A tyrosine stands out from one helix of the target, a bacterial transcriptional repressor, with an arginine beside it and a glycine-containing loop nearby. A 72-residue minibinder faces this site with two helices. All structures and outcomes here reflect how a computer model sees the interface, and none was measured in a laboratory.

Target sequence: MQIANLKHSKQRDAILEFLMTRKDHPTADTVYQNVREQFPNISLGTVYRNLTLLAEIGQIQKIAIGNGADHFDACTDPHYHFICIDCGSVQDLPVEEIDFKDKIISSGFDGSITGHITYFYGHCGECERRRKSLKKSSLH

Starting binder: SKQREEDIEELIELIKDYVFMYREIQKFKRIIKESKSDEERSHAKYQLKQVQGIKKMTFNFILKWIEIIRNQ

This is the structural model for those sequences.
Amino acid sequence: MQIANLKHSKQRDAILEFLMTRKDHPTADTVYQNVREQFPNISLGTVYRNLTLLAEIGQIQKIAIGNGADHFDACTDPHYHFICIDCGSVQDLPVEEIDFKDKIISSGFDGSITGHITYFYGHCGECERRRKSLKKSSLH
Amino acid sequence: SKQREEDIEELIELIKDYVFMYREIQKFKRIIKESKSDEERSHAKYQLKQVQGIKKMTFNFILKWIEIIRNQ
């Protein structure tokens, strides 16, 4: 009986379904904590391996952050991400992909362009609000 | 028994996880040694530490399942 194969297929489906409900780009640990509710004996290793596989086959996107945990996004359409340097959160930016092709061709580049990768870094709204709140407190 | 078969299958998956973690570790070690990008090396150093921890946890799960199967 292939009960173990069916269980692991259901585990992978649960991981993907969780990601599809999220816009906050969770880490492997967040996925693990959620999936454990349905599969209490699942290991973090199983979650990590499935996330890596899903990213490798293009069903999800892995967002690599320099010295922080990777984040995962079920949306694979081209779009820009914002990375908060305070809290590490990753958000979708509400802006269409910028077409730099004309500028690059005008510069004299004679190759072909098939894509680009761009991350934006700064302070997210939540961290900005927290900083403003602490500033008001310290004036009292 | 059915329970024994299920426990053996879980052990098999844990071993696959362990081998996967081993390969990931070798990949990140190679990146740290060979990449010319400071950002890529920094990411790989962080990932190496995380995967090493996960591999250790996976090994402990393997030992647990071996004991479960041995006692059945």

The tyrosine is target Tyr48, the arginine is Arg49, and the loop runs from Ala64 to Asp70. Each round makes one or more substitutions in the working design, the best binder so far, and is compared with it.

What happens with tyrosine in place of Leu14, on the binder's first helix? The variant ranks far higher and becomes the working design. Leucine only grazes target Ser43, whereas tyrosine rests against it and hydrogen-bonds to the backbone of target Asn41. Elsewhere, binder Asp17 gains a hydrogen bond to target Ser43 and binder Glu24 settles against target Tyr48, while binder Glu39 loses its bond to target Tyr121. A longer side chain with a polar tip seems to suit this polar loop.

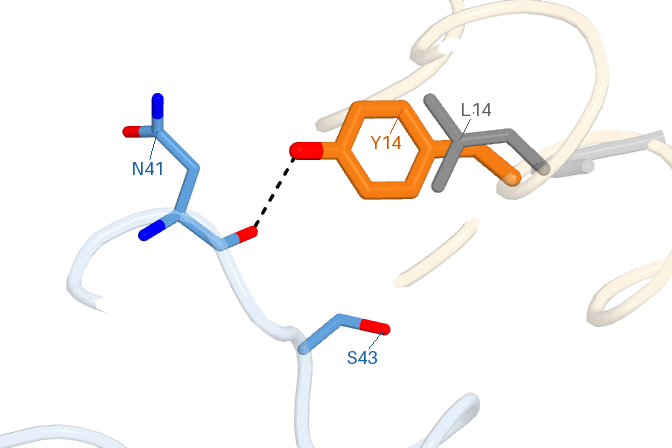
Tyrosine (orange) in place of Leu14 (gray), with target Asn41 and Ser43 in blue. In every panel, a dashed line is a polar contact in that particular model; some don't hold up in repeat predictions, and the text doesn't count them.

How does the first helix take arginine in place of Glu13, proline in place of Glu24 and histidine in place of Phe28? The set is predicted to be very harmful, and no reliable complex emerges. Glu13 had paired with target Arg49, while Glu24 hydrogen-bonded to target Tyr48 and Phe28 brushed it. Arginine may repel the target's positive charge and proline may distort the helix, but their effects cannot be separated.

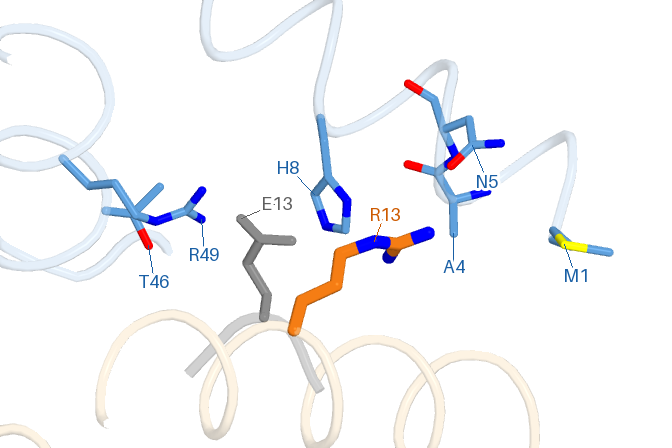
Arginine in place of Glu13, overlaid on the earlier pose near target His8, Thr46 and Arg49.

What about phenylalanine in place of Glu39, on the second helix? The ranking hardly moves, so Glu39 stays. The glutamate has no lasting partner, while the ring lies against target Ala64, Ile65 and Gly66. Covering this fairly nonpolar stretch is apparently not enough by itself.

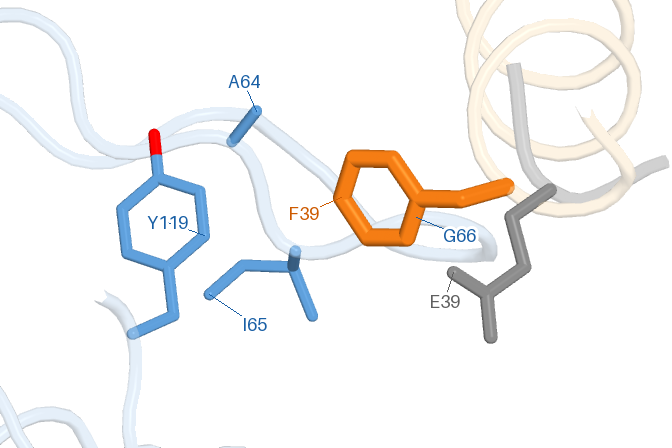
Phenylalanine in place of Glu39, with target Ala64, Ile65 and Gly66.

Where does tyrosine in place of Asp17 leave the design? It ranks far lower, with no trustworthy placement on the target. From the first helix, the aspartate hydrogen-bonds to target Ser43 and Thr46, including the latter's backbone, sits against Gly45 and forms a salt bridge with Arg49. A bulky neutral ring probably can neither fit this spot nor replace those bonds.

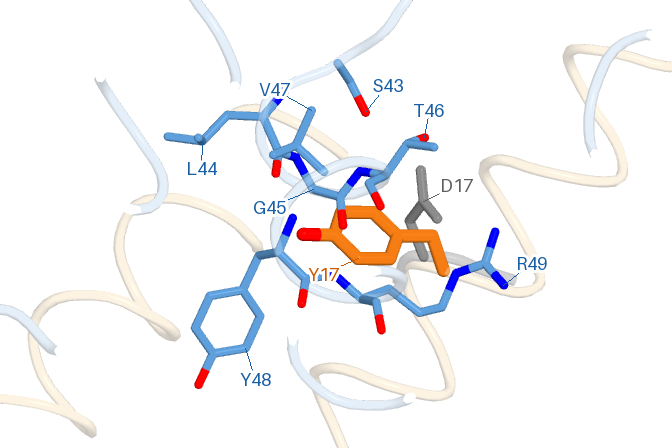
Tyrosine in place of Asp17, overlaid on the earlier pose near target Ser43, Thr46 and Arg49.

What follows from threonine in place of Tyr46, on the binder's second helix? It is predicted to be harmless but no improvement, and is not kept. Tyrosine lies along target Asn67, Gly68 and Ala69. Threonine retains the first two and hydrogen-bonds to the backbone of target Gly66, while binder Glu24 loses its packing against target Tyr48. The gains and losses may cancel.

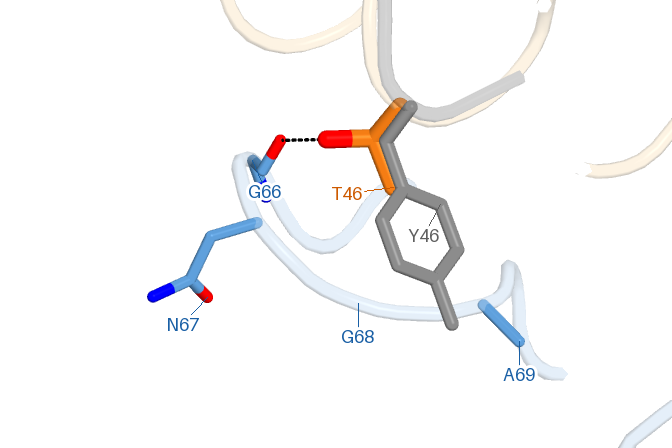
Threonine in place of Tyr46, with target Gly66 through Ala69.

How does threonine in place of Glu13 fare? This substitution is predicted to be helpful and is carried forward. Glutamate leans on target His8 and forms a salt bridge with Arg49, while threonine only skims target Gln11, Thr46 and Arg49. The contacts do not explain the gain, a reminder that a modelled salt bridge need not be an asset.

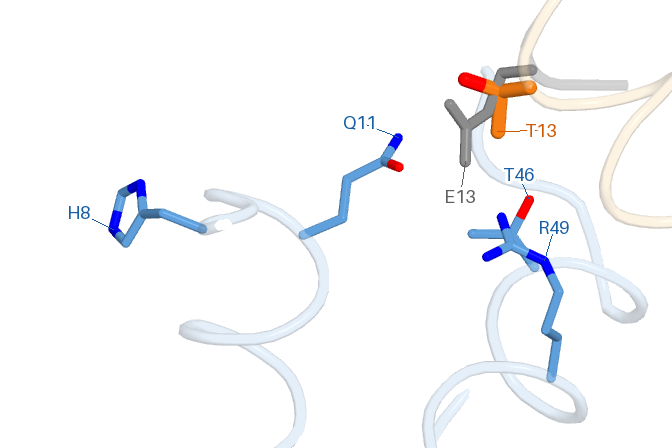
Threonine in place of Glu13, with target His8, Gln11, Thr46 and Arg49.

What is the effect of leucine in place of Trp65, late in the second helix? The design ranks far lower. Tryptophan rests against target Asn41, whereas leucine keeps no consistent contact. The smaller side chain probably cannot reach the loop that binder Tyr14 also engages.

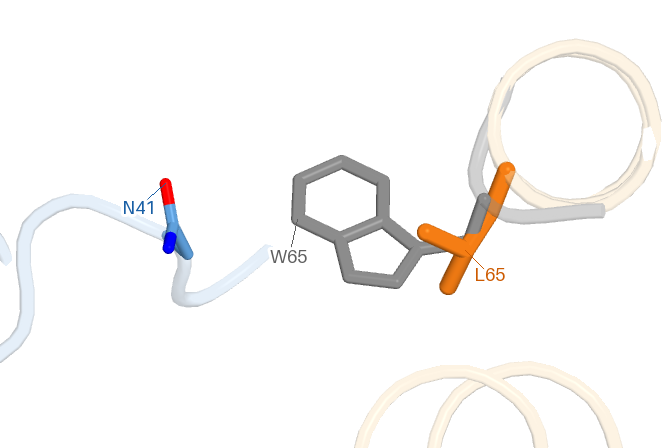
Leucine in place of Trp65, with target Asn41.

And glutamate in place of Phe20, on the first helix? It is predicted to be very harmful, leaving the binder's position uncertain. The phenyl ring nestles among target Tyr48, Arg49, Thr52 and Leu53. Although the arginine offers an opposite charge, this patch seems to call for a broad nonpolar surface, and burying a carboxylate is generally costly.

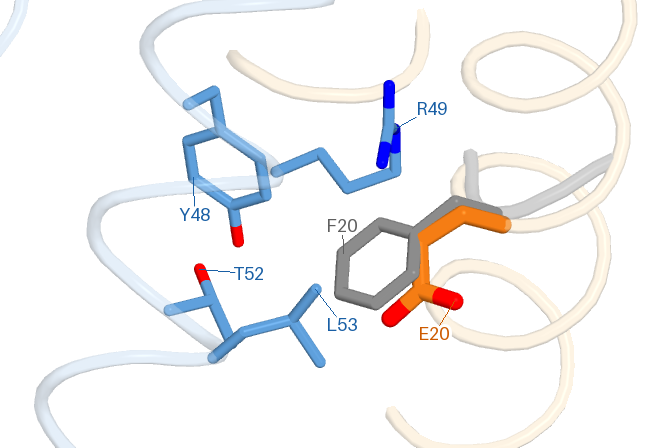
Glutamate in place of Phe20, overlaid on the earlier pose near target Tyr48, Arg49, Thr52 and Leu53.

What comes of combining phenylalanine in place of Glu39, methionine in place of Gln50 and leucine in place of Phe61? The variant ranks higher, and all three second-helix substitutions enter the working design. Phe39 covers target Ala64 through Gly66 and Met50 reaches target Tyr48, where their polar predecessors had no stable contacts. Leu61 only grazes target Ser43, which Phe61 pressed against. Added nonpolar contact may explain the rise, but Phe39 alone made little difference earlier, and no single substitution can take the credit.

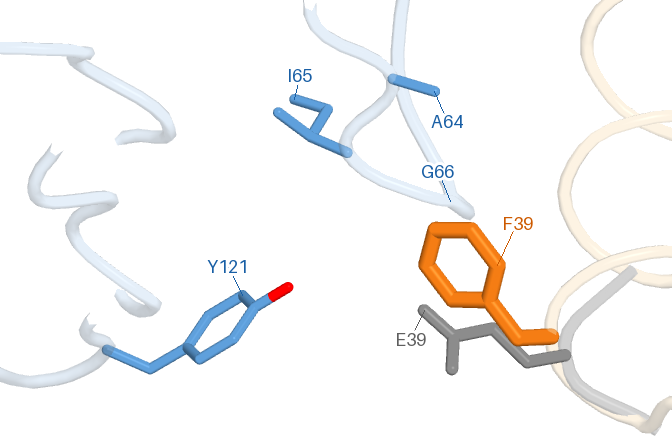
Phenylalanine in place of Glu39, with target Ala64, Ile65, Gly66 and Tyr121.

How does the design respond to aspartate in place of Glu10, alanine in place of Asp17 and tryptophan in place of Phe20? It ranks far lower and yields no dependable complex. Glu10 had only brushed target Gln11 and Asn41. Alanine cannot reproduce the bonds from Asp17 to target Ser43, Thr46 and Arg49, and tryptophan may crowd the space beside target Tyr48, though this round isolates neither effect.

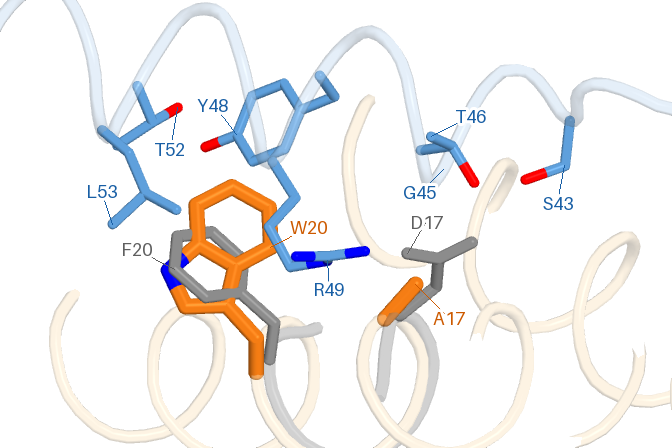
Alanine in place of Asp17 and tryptophan in place of Phe20, overlaid on the earlier pose near target Thr46, Tyr48 and Arg49.

What of asparagine in place of Phe20, tryptophan in place of Glu24 and leucine in place of Tyr46? Together they are predicted to be very harmful, and the binder cannot be placed with confidence. Phe20 and Glu24 had both met target Tyr48, and binder Tyr46 had lined target Asn67 through Ala69. Losing the ring of Phe20 is a plausible cause, but the others may contribute.

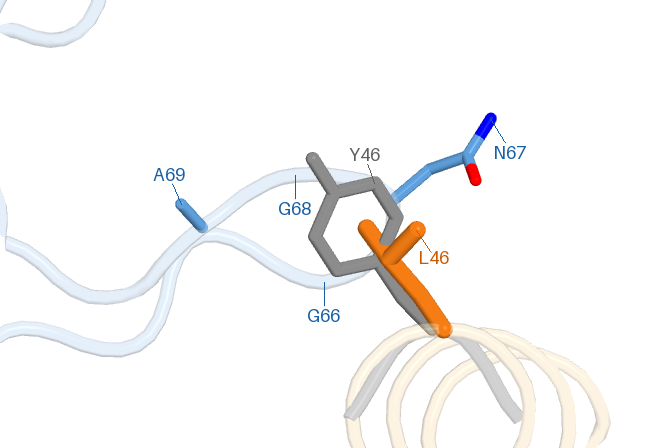
Leucine in place of Tyr46, overlaid on the earlier pose near target Gly66 through Ala69.

What does glutamate in place of Lys16 do on the first helix? The variant ranks about level, and Lys16 remains. Lysine scarcely meets target Arg49, whereas glutamate forms a salt bridge with it. Binder Glu10 also pairs with target Lys7, and binder Thr13 hydrogen-bonds to target His8. Such polar contacts may only just repay the cost of displacing water.

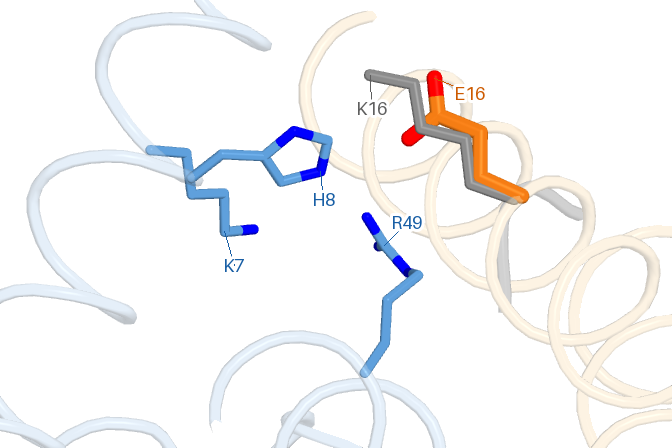
Glutamate in place of Lys16, with target Lys7, His8 and Arg49.

How does tryptophan in place of Glu24 perform alone? It is predicted to be harmful. Glutamate both hydrogen-bonds to target Tyr48 and lies against it, while tryptophan leans on target Thr52 instead. The added bulk seems a poor exchange for a polar partner to the tyrosine.

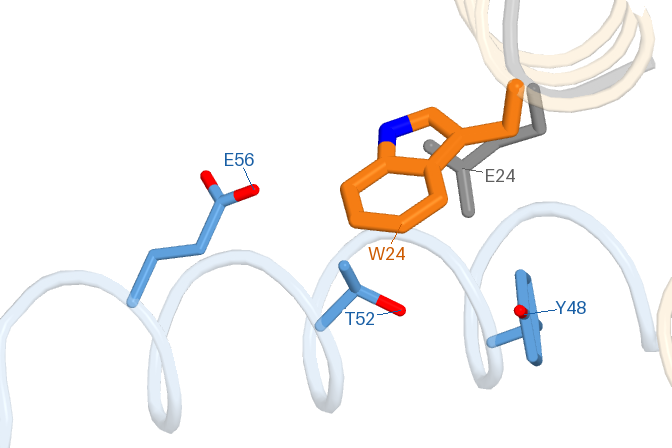
Tryptophan in place of Glu24, with target Tyr48, Thr52 and Glu56.

What changes with leucine in place of Met21, on the first helix? This one is predicted to be harmless, though without a gain it is not adopted. Methionine touches target Gly45 and Tyr48, and leucine keeps only the tyrosine contact. An aliphatic side chain of similar size appears sufficient.

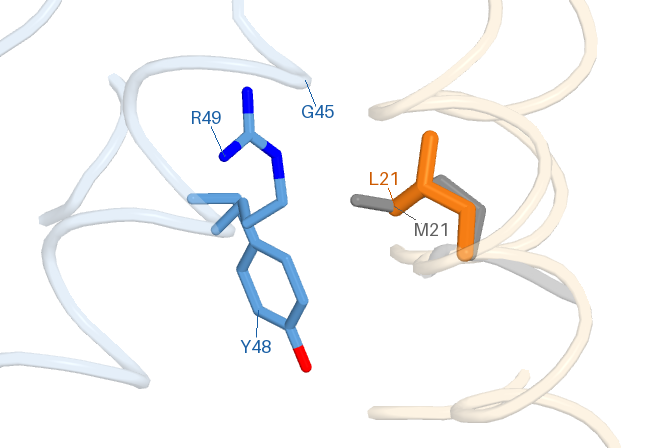
Leucine in place of Met21, with target Gly45, Tyr48 and Arg49.

Where does lysine in place of Val51, on the second helix, rank? Far lower, and without a credible bound arrangement. Valine sits against target Tyr48. A long, charged side chain is probably hard to accommodate where a compact nonpolar one meets the ring.

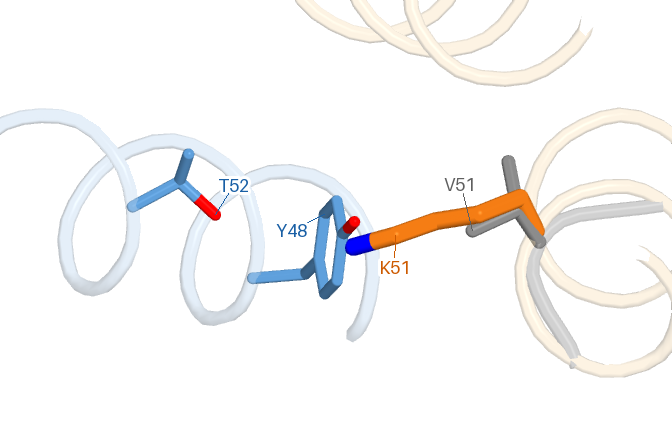
Lysine in place of Val51, overlaid on the earlier pose near target Tyr48 and Thr52.

How does tyrosine in place of Trp65 compare? The two rank about equally, and tryptophan is retained. Tyrosine only skims target Asn41, where tryptophan makes fuller contact. Since leucine fared so much worse, an aromatic ring may matter more here than the closeness of that contact.

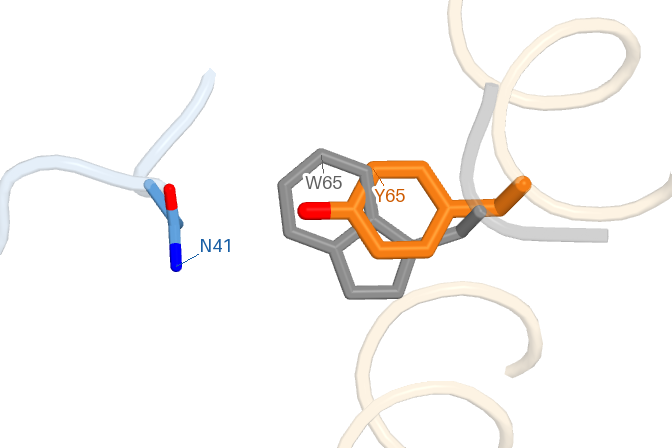
Tyrosine in place of Trp65, with target Asn41.

What results from leucine in place of Phe20? The substitution is predicted to be very harmful, with no reliable docking. Leucine is nonpolar too, but presumably cannot span target Tyr48, Arg49, Thr52 and Leu53 as the flat ring does. Taken with the glutamate round, this suggests that shape matters as well as hydrophobicity.

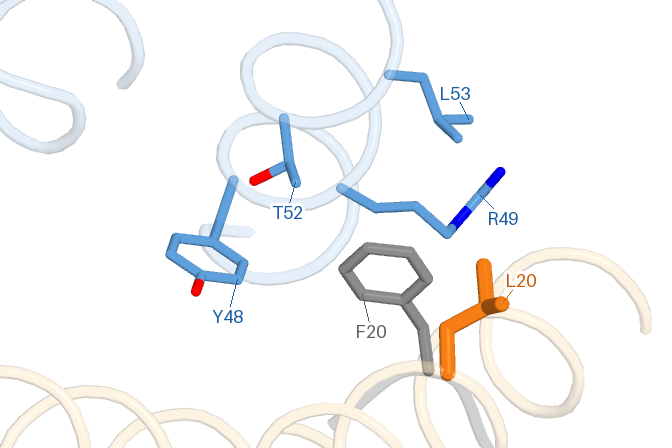
Leucine in place of Phe20, overlaid on the earlier pose near target Tyr48, Arg49, Thr52 and Leu53.

What about histidine in place of Met21? The design ranks lower. Histidine keeps methionine's contacts with target Gly45 and Tyr48 and adds a hydrogen bond to the glycine's backbone. However, target Ser43 loses both its packing with binder Tyr14 and its hydrogen bond with binder Asp17. The stiffer ring may make its own bond at its neighbours' expense.

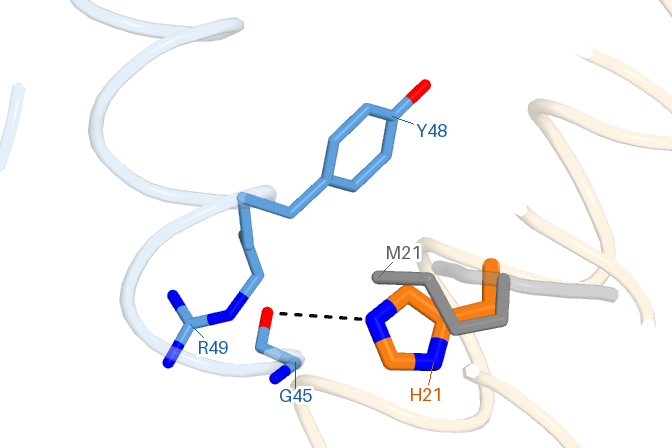
Histidine in place of Met21, with target Gly45, Tyr48 and Arg49.

How do phenylalanine in place of Met21, isoleucine in place of Phe28 and glycine in place of Ser42 fare together? They are predicted to be very harmful. Phe21 still meets target Gly45 and Tyr48, Ile28 gives up a faint contact with Tyr48, and Gly42 grazes target Gly66 and Asn67 as serine did. Nearby, binder Asp17 parts from target Gly45, and target Tyr48 loses its packing with Phe20 and its hydrogen bond with Glu24. A ring at position 21 may again displace neighbours, and glycine may loosen the second helix, but the blame cannot be assigned.

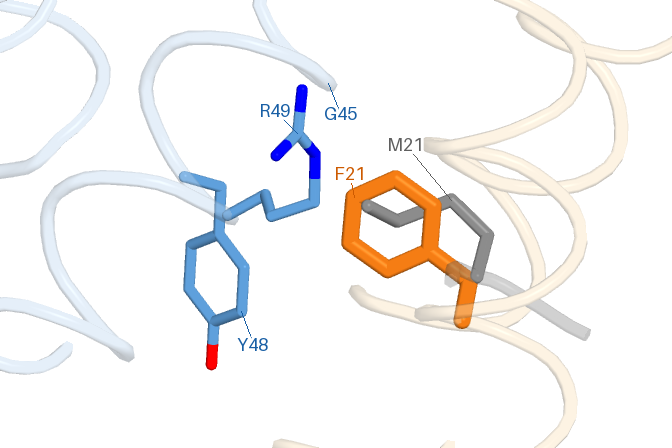
Phenylalanine in place of Met21, with target Gly45, Tyr48 and Arg49.

The best design overall carries Thr13, Tyr14, Phe39, Met50 and Leu61. It ranks far higher than the start, and its interface is predicted with confidence.

Final binder: SKQREEDIEELITYIKDYVFMYREIQKFKRIIKESKSDFERSHAKYQLKMVQGIKKMTFNLILKWIEIIRNQ

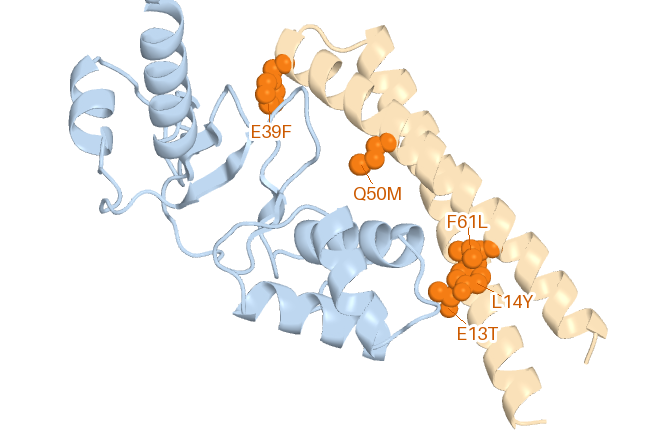
The whole final complex, with the target pale blue, the binder pale orange and side chains that differ from the start as orange spheres.

The predictions favor a binder that surrounds target Tyr48 with nonpolar side chains, here Phe20, Met21, Met50, Val51 and Ile54, and offers it a hydrogen bond from Glu24. Binder position 20 does best with phenylalanine, while position 21 accepts methionine or leucine. Beside this cluster, they favor a small acidic residue at binder position 17 for target Ser43, Thr46 and Arg49, with tyrosine at 14 and an aromatic ring at 65 near target Asn41. Binder Phe39, His43, Tyr46 and Gln47 line the target's loop from Ala64 to Asp70, where positions 39 and 46 appear more forgiving.

The substitutions to avoid, by these predictions, are a charge at binder position 20 or 51, leucine at 20 or 65, and rings at 17, 21 or 24. An extra salt bridge or hydrogen bond does not assure a higher rank, especially if it disturbs the contacts around target Ser43.